# Tuning a helical minibinder against a DUF4371 protein

The target is a DUF4371 domain-containing protein from Deuterostomia, possibly represented here by a single domain. Its site combines strands bearing aromatic and aliphatic side chains with neighboring loops and a short stretch of helix.

Target sequence: MSENLNEQLDKDLSTCRWFSIQCDESVDSSSTAQLMVFIRMVFADFSTKEELLTLIPLRTTTRGVDIYNAIKTYPLEKLVSVTTDGAPGMVGCRVGFIAHCKNDPDFPPFLHYHLPF

Starting binder, 92 residues: SSREIYREIQFWLFIAKRAKNDGVFEGMAEKFKNVVAKMIAMFLQESGIKKRARKVLYKYLKKLLKKAKTWDDIIEILEEARDELEEIVEEE

Predicted starting complex, target first:
């Protein structure tokens, strides 16, 4: 019915000073492509905590704006960097995602890394 | 790998820049320095690190521990480390 695991993540996001995200493409056991979004939170004492933030299904209809809309629900003022890693066939989606983030004035200046692969 | 080291240096560099810009007082720079030094030391213990990257990490670990007193010191040191690591990554 309810998911108390999300409450701990919400508390950690509220408490942390900064965070970065890493987007990684994977295929689950059902052959559905998924974008795994991992978060690294940095707290006031510079300790870190890493968690799976969310999973975004990747379909042929999934666009960069869809990923952008999912990510912009988090406390953007704390965002430091975005790392993307994924198949070449999803380049357009990734480029669109990053472009939407950079065009949105609510996003702070952030670093974007792309890992070849 | 050298790419992993480069990413970690870039990450902590941007955290230092954000801490300075957000007004985190200079007293916290020592704690930040120790966190970064620990991260560098962990990479230095890895058996698969290339000689060039190891030399860069050792050089900047020493600078950080001996010379860094302010956020500006830390940022300058990490920027220099980032630039040298970038050269290594681009040659790979």
């Amino acid at each position: 019915m309810s998911e108390n695991l999300n409450e701990q993540l919400d508390k950690d996001l509220s408490t942390c000073r900064w965070f970065s995200i890493q987007c990684d493409e994977s295929v689950d056991s059902s052959s559905t492509a998924q974008l795994m979004v991992f978060i690294r939170m940095v707290f006031a004492d510079f300790s870190t905590k890493e968690e799976l933030l969310t999973l975004i299904p990747l379909r042929t209809t999934t666009r960069g704006v869809d990923i952008y809309n999912a990510i912009k629900t988090y406390p953007l003022e704390k965002l430091v960097s975005v790392t993307t890693d994924g198949a070449p066939g999803m380049v357009g989606c990734r480029v669109g995602f990053i472009a939407h983030c950079k065009n949105d004035p609510d996003f702070p200046p952030f670093l974007h890394y792309h890992l070849p692969f | 790998s050298s790419r992993e080291i480069y990413r970690e240096i870039q990450f902590w560099l941007f955290i230092a820049k954000r801490a300075k810009n957000d007004g985190v007082f200079e007293g916290m720079a020592e704690k930040f320095k120790n966190v970064v030094a620990k991260m560098i030391a962990m990479f230095l213990q890895e058996s698969g690190i290339k000689k060039r990257a190891r030399k860069v990490l050792y050089k900047y670990l020493k600078k950080l521990l001996k010379k860094a007193k302010t956020w500006d010191d830390i940022i300058e040191i990490l920027e220099e480390a980032r630039d040298e690591l970038e050269e290594i990554v681009e040659e790979e």

The binder lays helix 1 across target W18, R40, V42, V80 and Y113, while helix 2 covers the loop carrying target F46. All structures and outcomes here are computed, and none comes from a binding measurement. Every mutation is in the binder, and each mutant is built on and compared with the template, the best design so far.

## 1. R18L and A19F

In R18->L/A19->F, both original residues rest on target W18, and R18 also hydrogen-bonds to the backbone of target E77 and L79. The pair is predicted to weaken binding. L18 touches target W18 and V80 but cannot make those bonds, while F19 reaches target R17, W18, V42 and F46. Lost hydrogen bonds or crowding could be responsible.

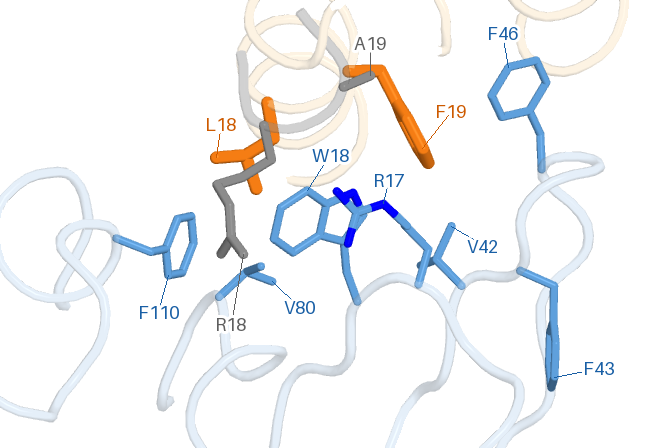
R18->L/A19->F near target W18, V42, F46 and V80, with old side chains gray, new ones orange and target residues blue. The close-ups each come from a single predicted structure, whose polar contacts are dashed; some don't hold up in repeat predictions, and the text doesn't count them.

## 2. K31E and E90K

K31->E/E90->K reverses the charges of K31, which lies against target D45, and E90, which has no stable target contact. The modelled interface improves, and both mutations enter the template. E31 now leans on target F46, although binder D22 loses its salt bridge to target R17. These contacts do not readily explain the gain.

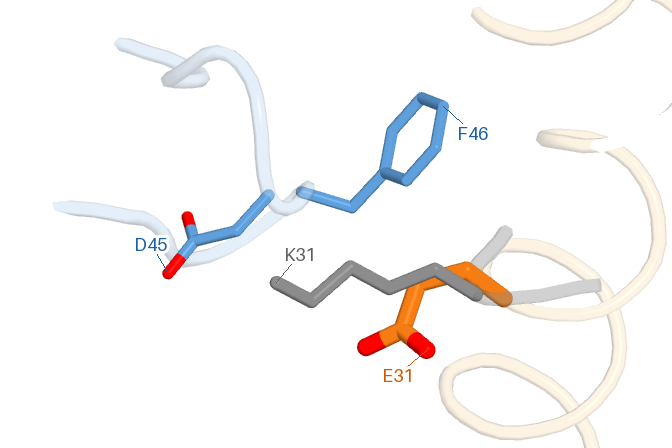
K31->E beside target D45 and F46.

## 3. I15M and K17M

I15->M/K17->M changes an isoleucine nestled among target W18, V42, F46 and V80, and a lysine with no regular target partner. This mutant is predicted to bind more tightly and becomes the template. M15 keeps those neighbors except F46, and M17 grazes target H112. Binder Y6 and Q10 pick up target H114, so the benefit may lie in how the whole helix sits.

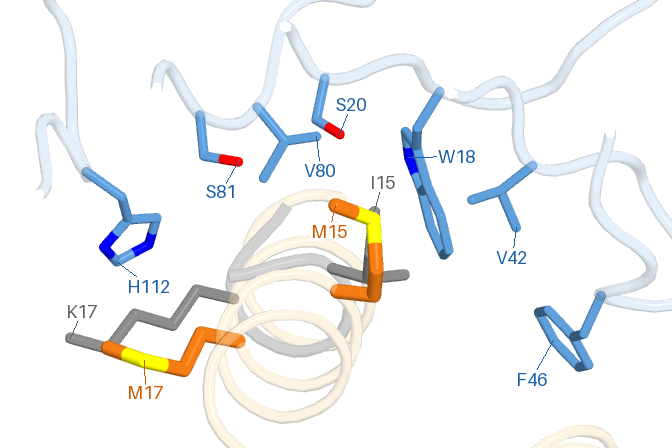
I15->M/K17->M with target W18, V42, F46, V80 and H112.

## 4. R18K and V35F

Before R18->K/V35->F, R18 lies on target W18 and V80 and bonds to the backbone of E77 and L79, while binder V35 touches target F46. The change is predicted to be harmless but brings no gain, so the template stays. K18 keeps the packing and the E77 bond and adds target F110, and F35 still meets F46. Lysine seems able to do much of arginine's job.

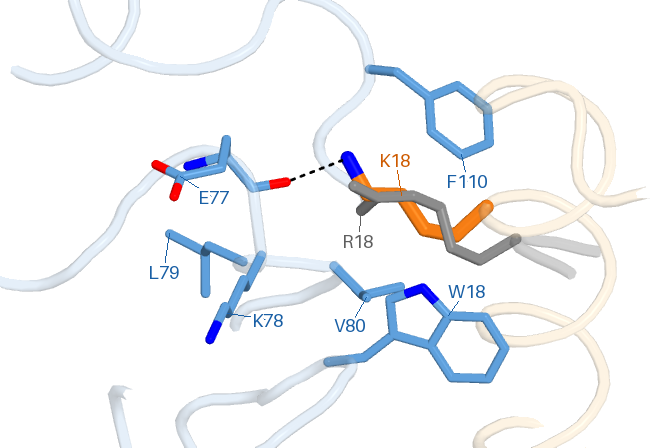
R18->K among target W18, E77, L79, V80 and F110.

## 5. F14K and R18K

F14->K/R18->K pairs the same lysine with replacement of F14, whose ring sits against target S81, H112 and H114. This combination is predicted to diminish binding. K14 retains only H112, and binder Y6 and Q10 let go of target H114. Since mutant 4 tolerates K18, losing the aromatic ring is the likelier cause.

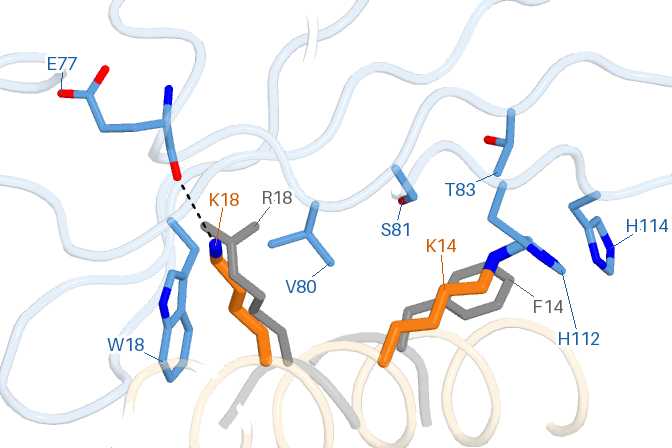
F14->K/R18->K with target W18, E77, S81, H112 and H114.

## 6. M28R and V89A

M28->R/V89->A alters residues that contact target F46 and F117, respectively. The modelled interface deteriorates. R28 stays on F46 and bonds to the backbone of target A44, but A89 and binder E86 both lose touch with F117. Uncovering that ring may cost more than the new hydrogen bond returns.

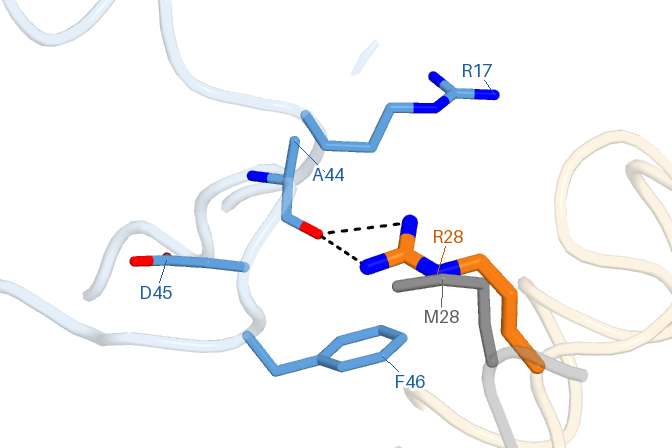
M28->R near target R17, A44, D45 and F46.

## 7. R18I and V24A

R18->I/V24->A replaces the arginine bonded to the target backbone and a loop valine that only brushes target R17 and W18. The mutant is predicted to bind far more weakly. I18 still touches target W18 and V80, and A24 skims R17, but the backbone bonds are gone. As in mutant 1, nonpolar packing alone appears insufficient at position 18, though neither mutant isolates that effect.

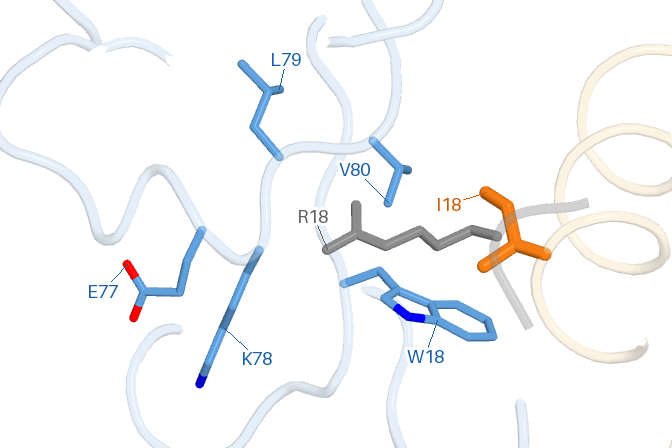
R18->I with target W18, E77, L79 and V80.

## 8. Y6L and I88V

In Y6->L/I88->V, the tyrosine hydrogen-bonds to target H114 and lies against it and F117, whereas I88 makes no lasting target contact. The pair is predicted to strengthen binding and is carried forward. L6 settles on target L115 and P116. Binder R3 and R7 gain salt bridges to target D85, and R3 bonds to the backbone of P116. This network plausibly outweighs the contacts lost at target H112 and H114.

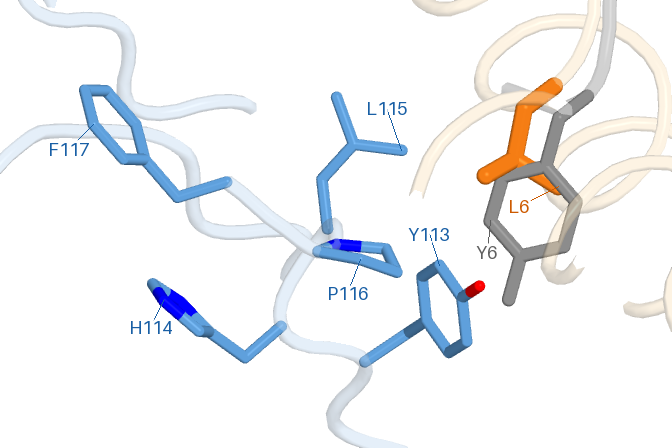
Y6->L along target Y113, H114, L115, P116 and F117.

## 9. F11Q and M15D

F11->Q/M15->D changes the middle of helix 1, where F11 covers target S20, R40 and V42, and M15 covers target W18, V42 and V80. It is predicted to be very harmful. No reliable bound arrangement emerges, so new contacts cannot be assigned. Burying an amide and a carboxylate on this largely nonpolar patch probably costs too much in lost hydration.

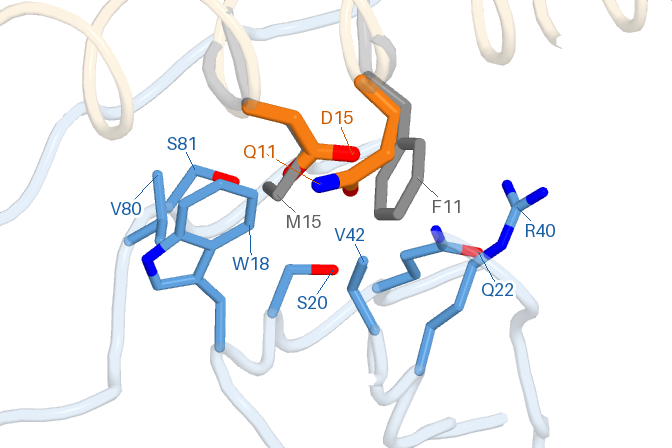
F11->Q/M15->D laid onto the template's pose, near target W18, S20, R40, V42 and V80.

## 10. E8Q and E31R

E8->Q/E31->R replaces a glutamate salt-bridged to target R40 and another resting on target F46. The mutant is predicted to bind more weakly. Q8 keeps a hydrogen bond to R40 without the charge pairing, and R31 turns to target D45, as the original lysine does. Either change could contribute.

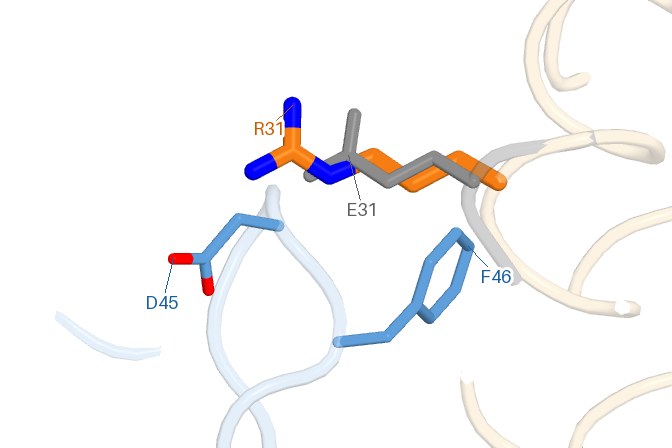
E31->R beside target D45 and F46.

## 11. R3L and M15Y

R3->L/M15->Y removes an arginine that engages target D85, L115 and P116, and the methionine over target W18, V42 and V80. The modelled interface deteriorates sharply. L3 holds only L115, and binder R7 also loses D85. Y15 preserves the packing and adds hydrogen bonding to target S20, so the broken salt bridges are a likely cause, although tyrosine's bulk may also matter.

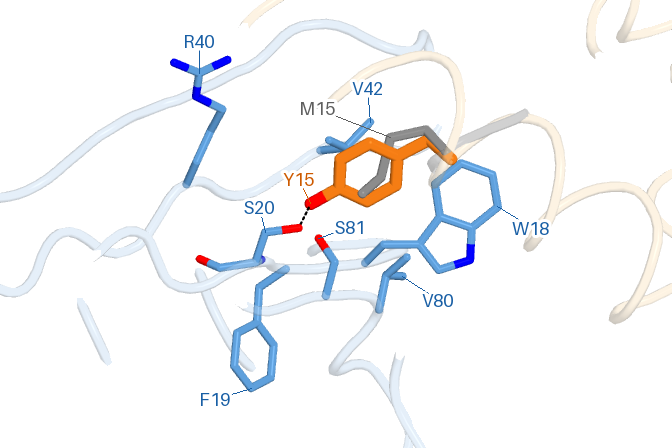
M15->Y among target W18, S20, V42 and V80.

## 12. Q10L and F32W

In Q10->L/F32->W, the glutamine lies on target Y113 and the phenylalanine on target F46. The pair is predicted to weaken binding greatly. Both new residues keep those partners, while binder L6 loses target P116 and binder R7 loses target L115. The contacts hardly account for so large an effect.

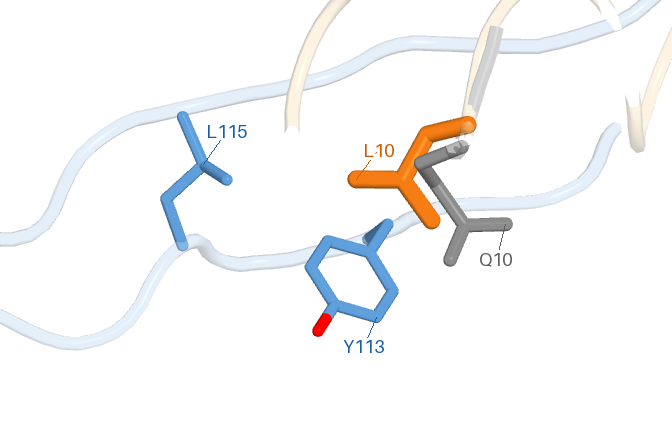
Q10->L near target Y113 and L115.

## 13. R7E and M15V

R7->E/M15->V changes the central methionine and an arginine that pairs with target D24 and D85 and touches L115. Binding is predicted to diminish steeply. E7 merely grazes target H114, binder R3 loses its bonds to target D85 and P116, and V15 trades target V80 for F46. Repulsion between E7 and the target's aspartates is a plausible cause.

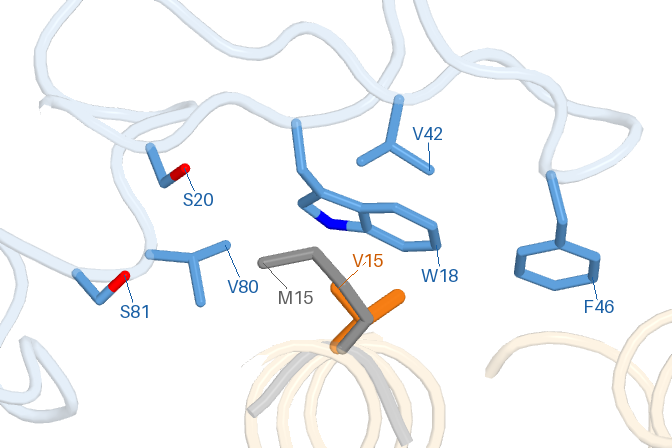
M15->V with target W18, V42, F46 and V80.

## 14. R3Y and W12Q

R3->Y/W12->Q replaces the arginine bonded to target D85 and P116, along with a tryptophan resting on target T48. This is predicted to be severely harmful. Y3 lies against target L115 and F117, Q12 finds no consistent partner, and binder R7 again loses D85. Together with mutants 11 and 13, this suggests that R3 and R7 support each other, though the missing tryptophan may add to the cost.

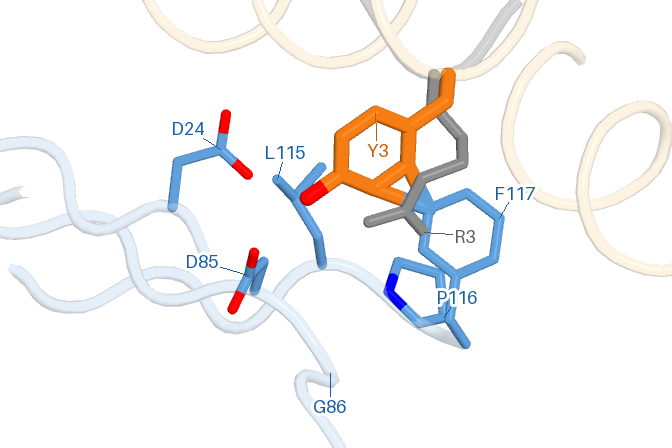
R3->Y near target D85, L115, P116 and F117.

## 15. M15I and M28E

M15->I/M28->E changes the methionine on target W18, V42 and V80 and the one on target F46. Predicted binding is essentially unchanged, and the template stays. Both positions keep their partners, and E28 adds a salt bridge to target R17. Isoleucine appears to be a workable alternative at 15, unless the mutations offset each other.

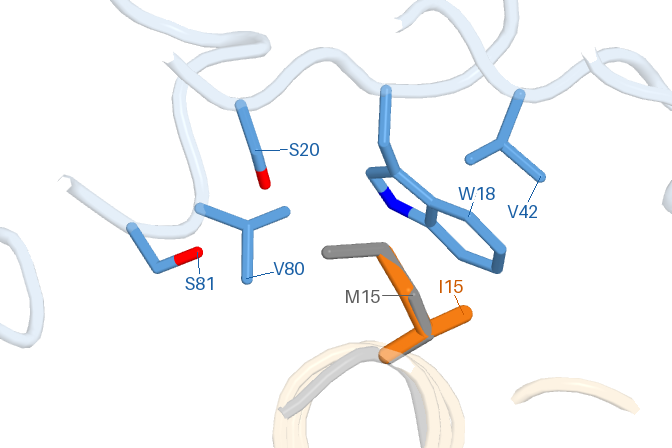
M15->I among target W18, V42 and V80.

## 16. M15I and A19I

M15->I/A19->I combines that isoleucine with enlargement of the alanine facing target W18. The mutant is predicted to bind much more weakly. I15 keeps its partners and I19 touches target W18 and F46, but the binder shifts and its R3 loses target D85 and P116. Given mutant 15, bulk at 19 is the likelier culprit, perhaps levering the helix out of place.

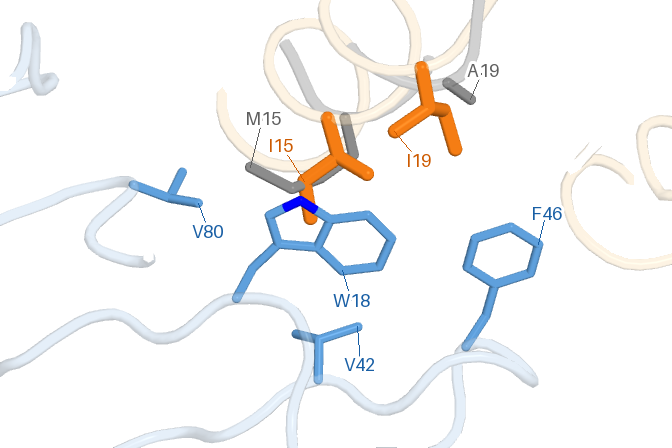
M15->I/A19->I with the template laid onto the new pose, near target W18, V42, F46 and V80.

## What this target wants from a binder

The best design is mutant 8, which carries Y6->L/I15->M/K17->M/K31->E/I88->V/E90->K. It is predicted to bind far more tightly than the starting binder, with a confidently modelled interface.

Final sequence: SSREILREIQFWLFMAMRAKNDGVFEGMAEEFKNVVAKMIAMFLQESGIKKRARKVLYKYLKKLLKKAKTWDDIIEILEEARDELEEVVKEE

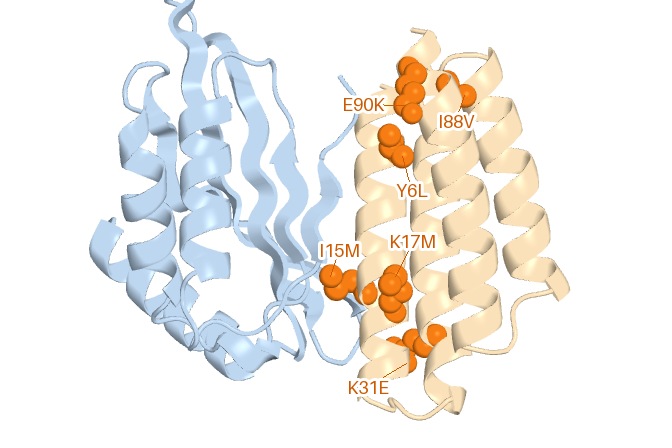
The final complex, with the target pale blue, the binder pale orange and side chains that differ from the start as orange spheres.

The predictions favor a helix with a nonpolar center and charged anchors on either side, although the paired mutations leave each residue's role an inference. At the center, they favor aromatic rings at binder 11 and 14, methionine or isoleucine at 15 over target W18, V42 and V80, and a small residue at 19. Toward the N terminus, they favor binder R3 and R7 at the acidic patch of target D24 and D85, leucine at 6 against target L115 and P116, and glutamate at 8 opposite target R40. At the other end, position 18 does best with arginine or lysine, long enough to cross target W18 and bond to the backbone beyond.

Around this core, binder M28, E31 and F32 enclose target F46, binder Q10 and E86 meet target Y113, binder W12 covers target T48, and binder K90 reaches target P116. The predictions disfavor polar replacements in the center, bulk at 19, purely nonpolar side chains at 18, and loss of the positive charge at 3 or 7.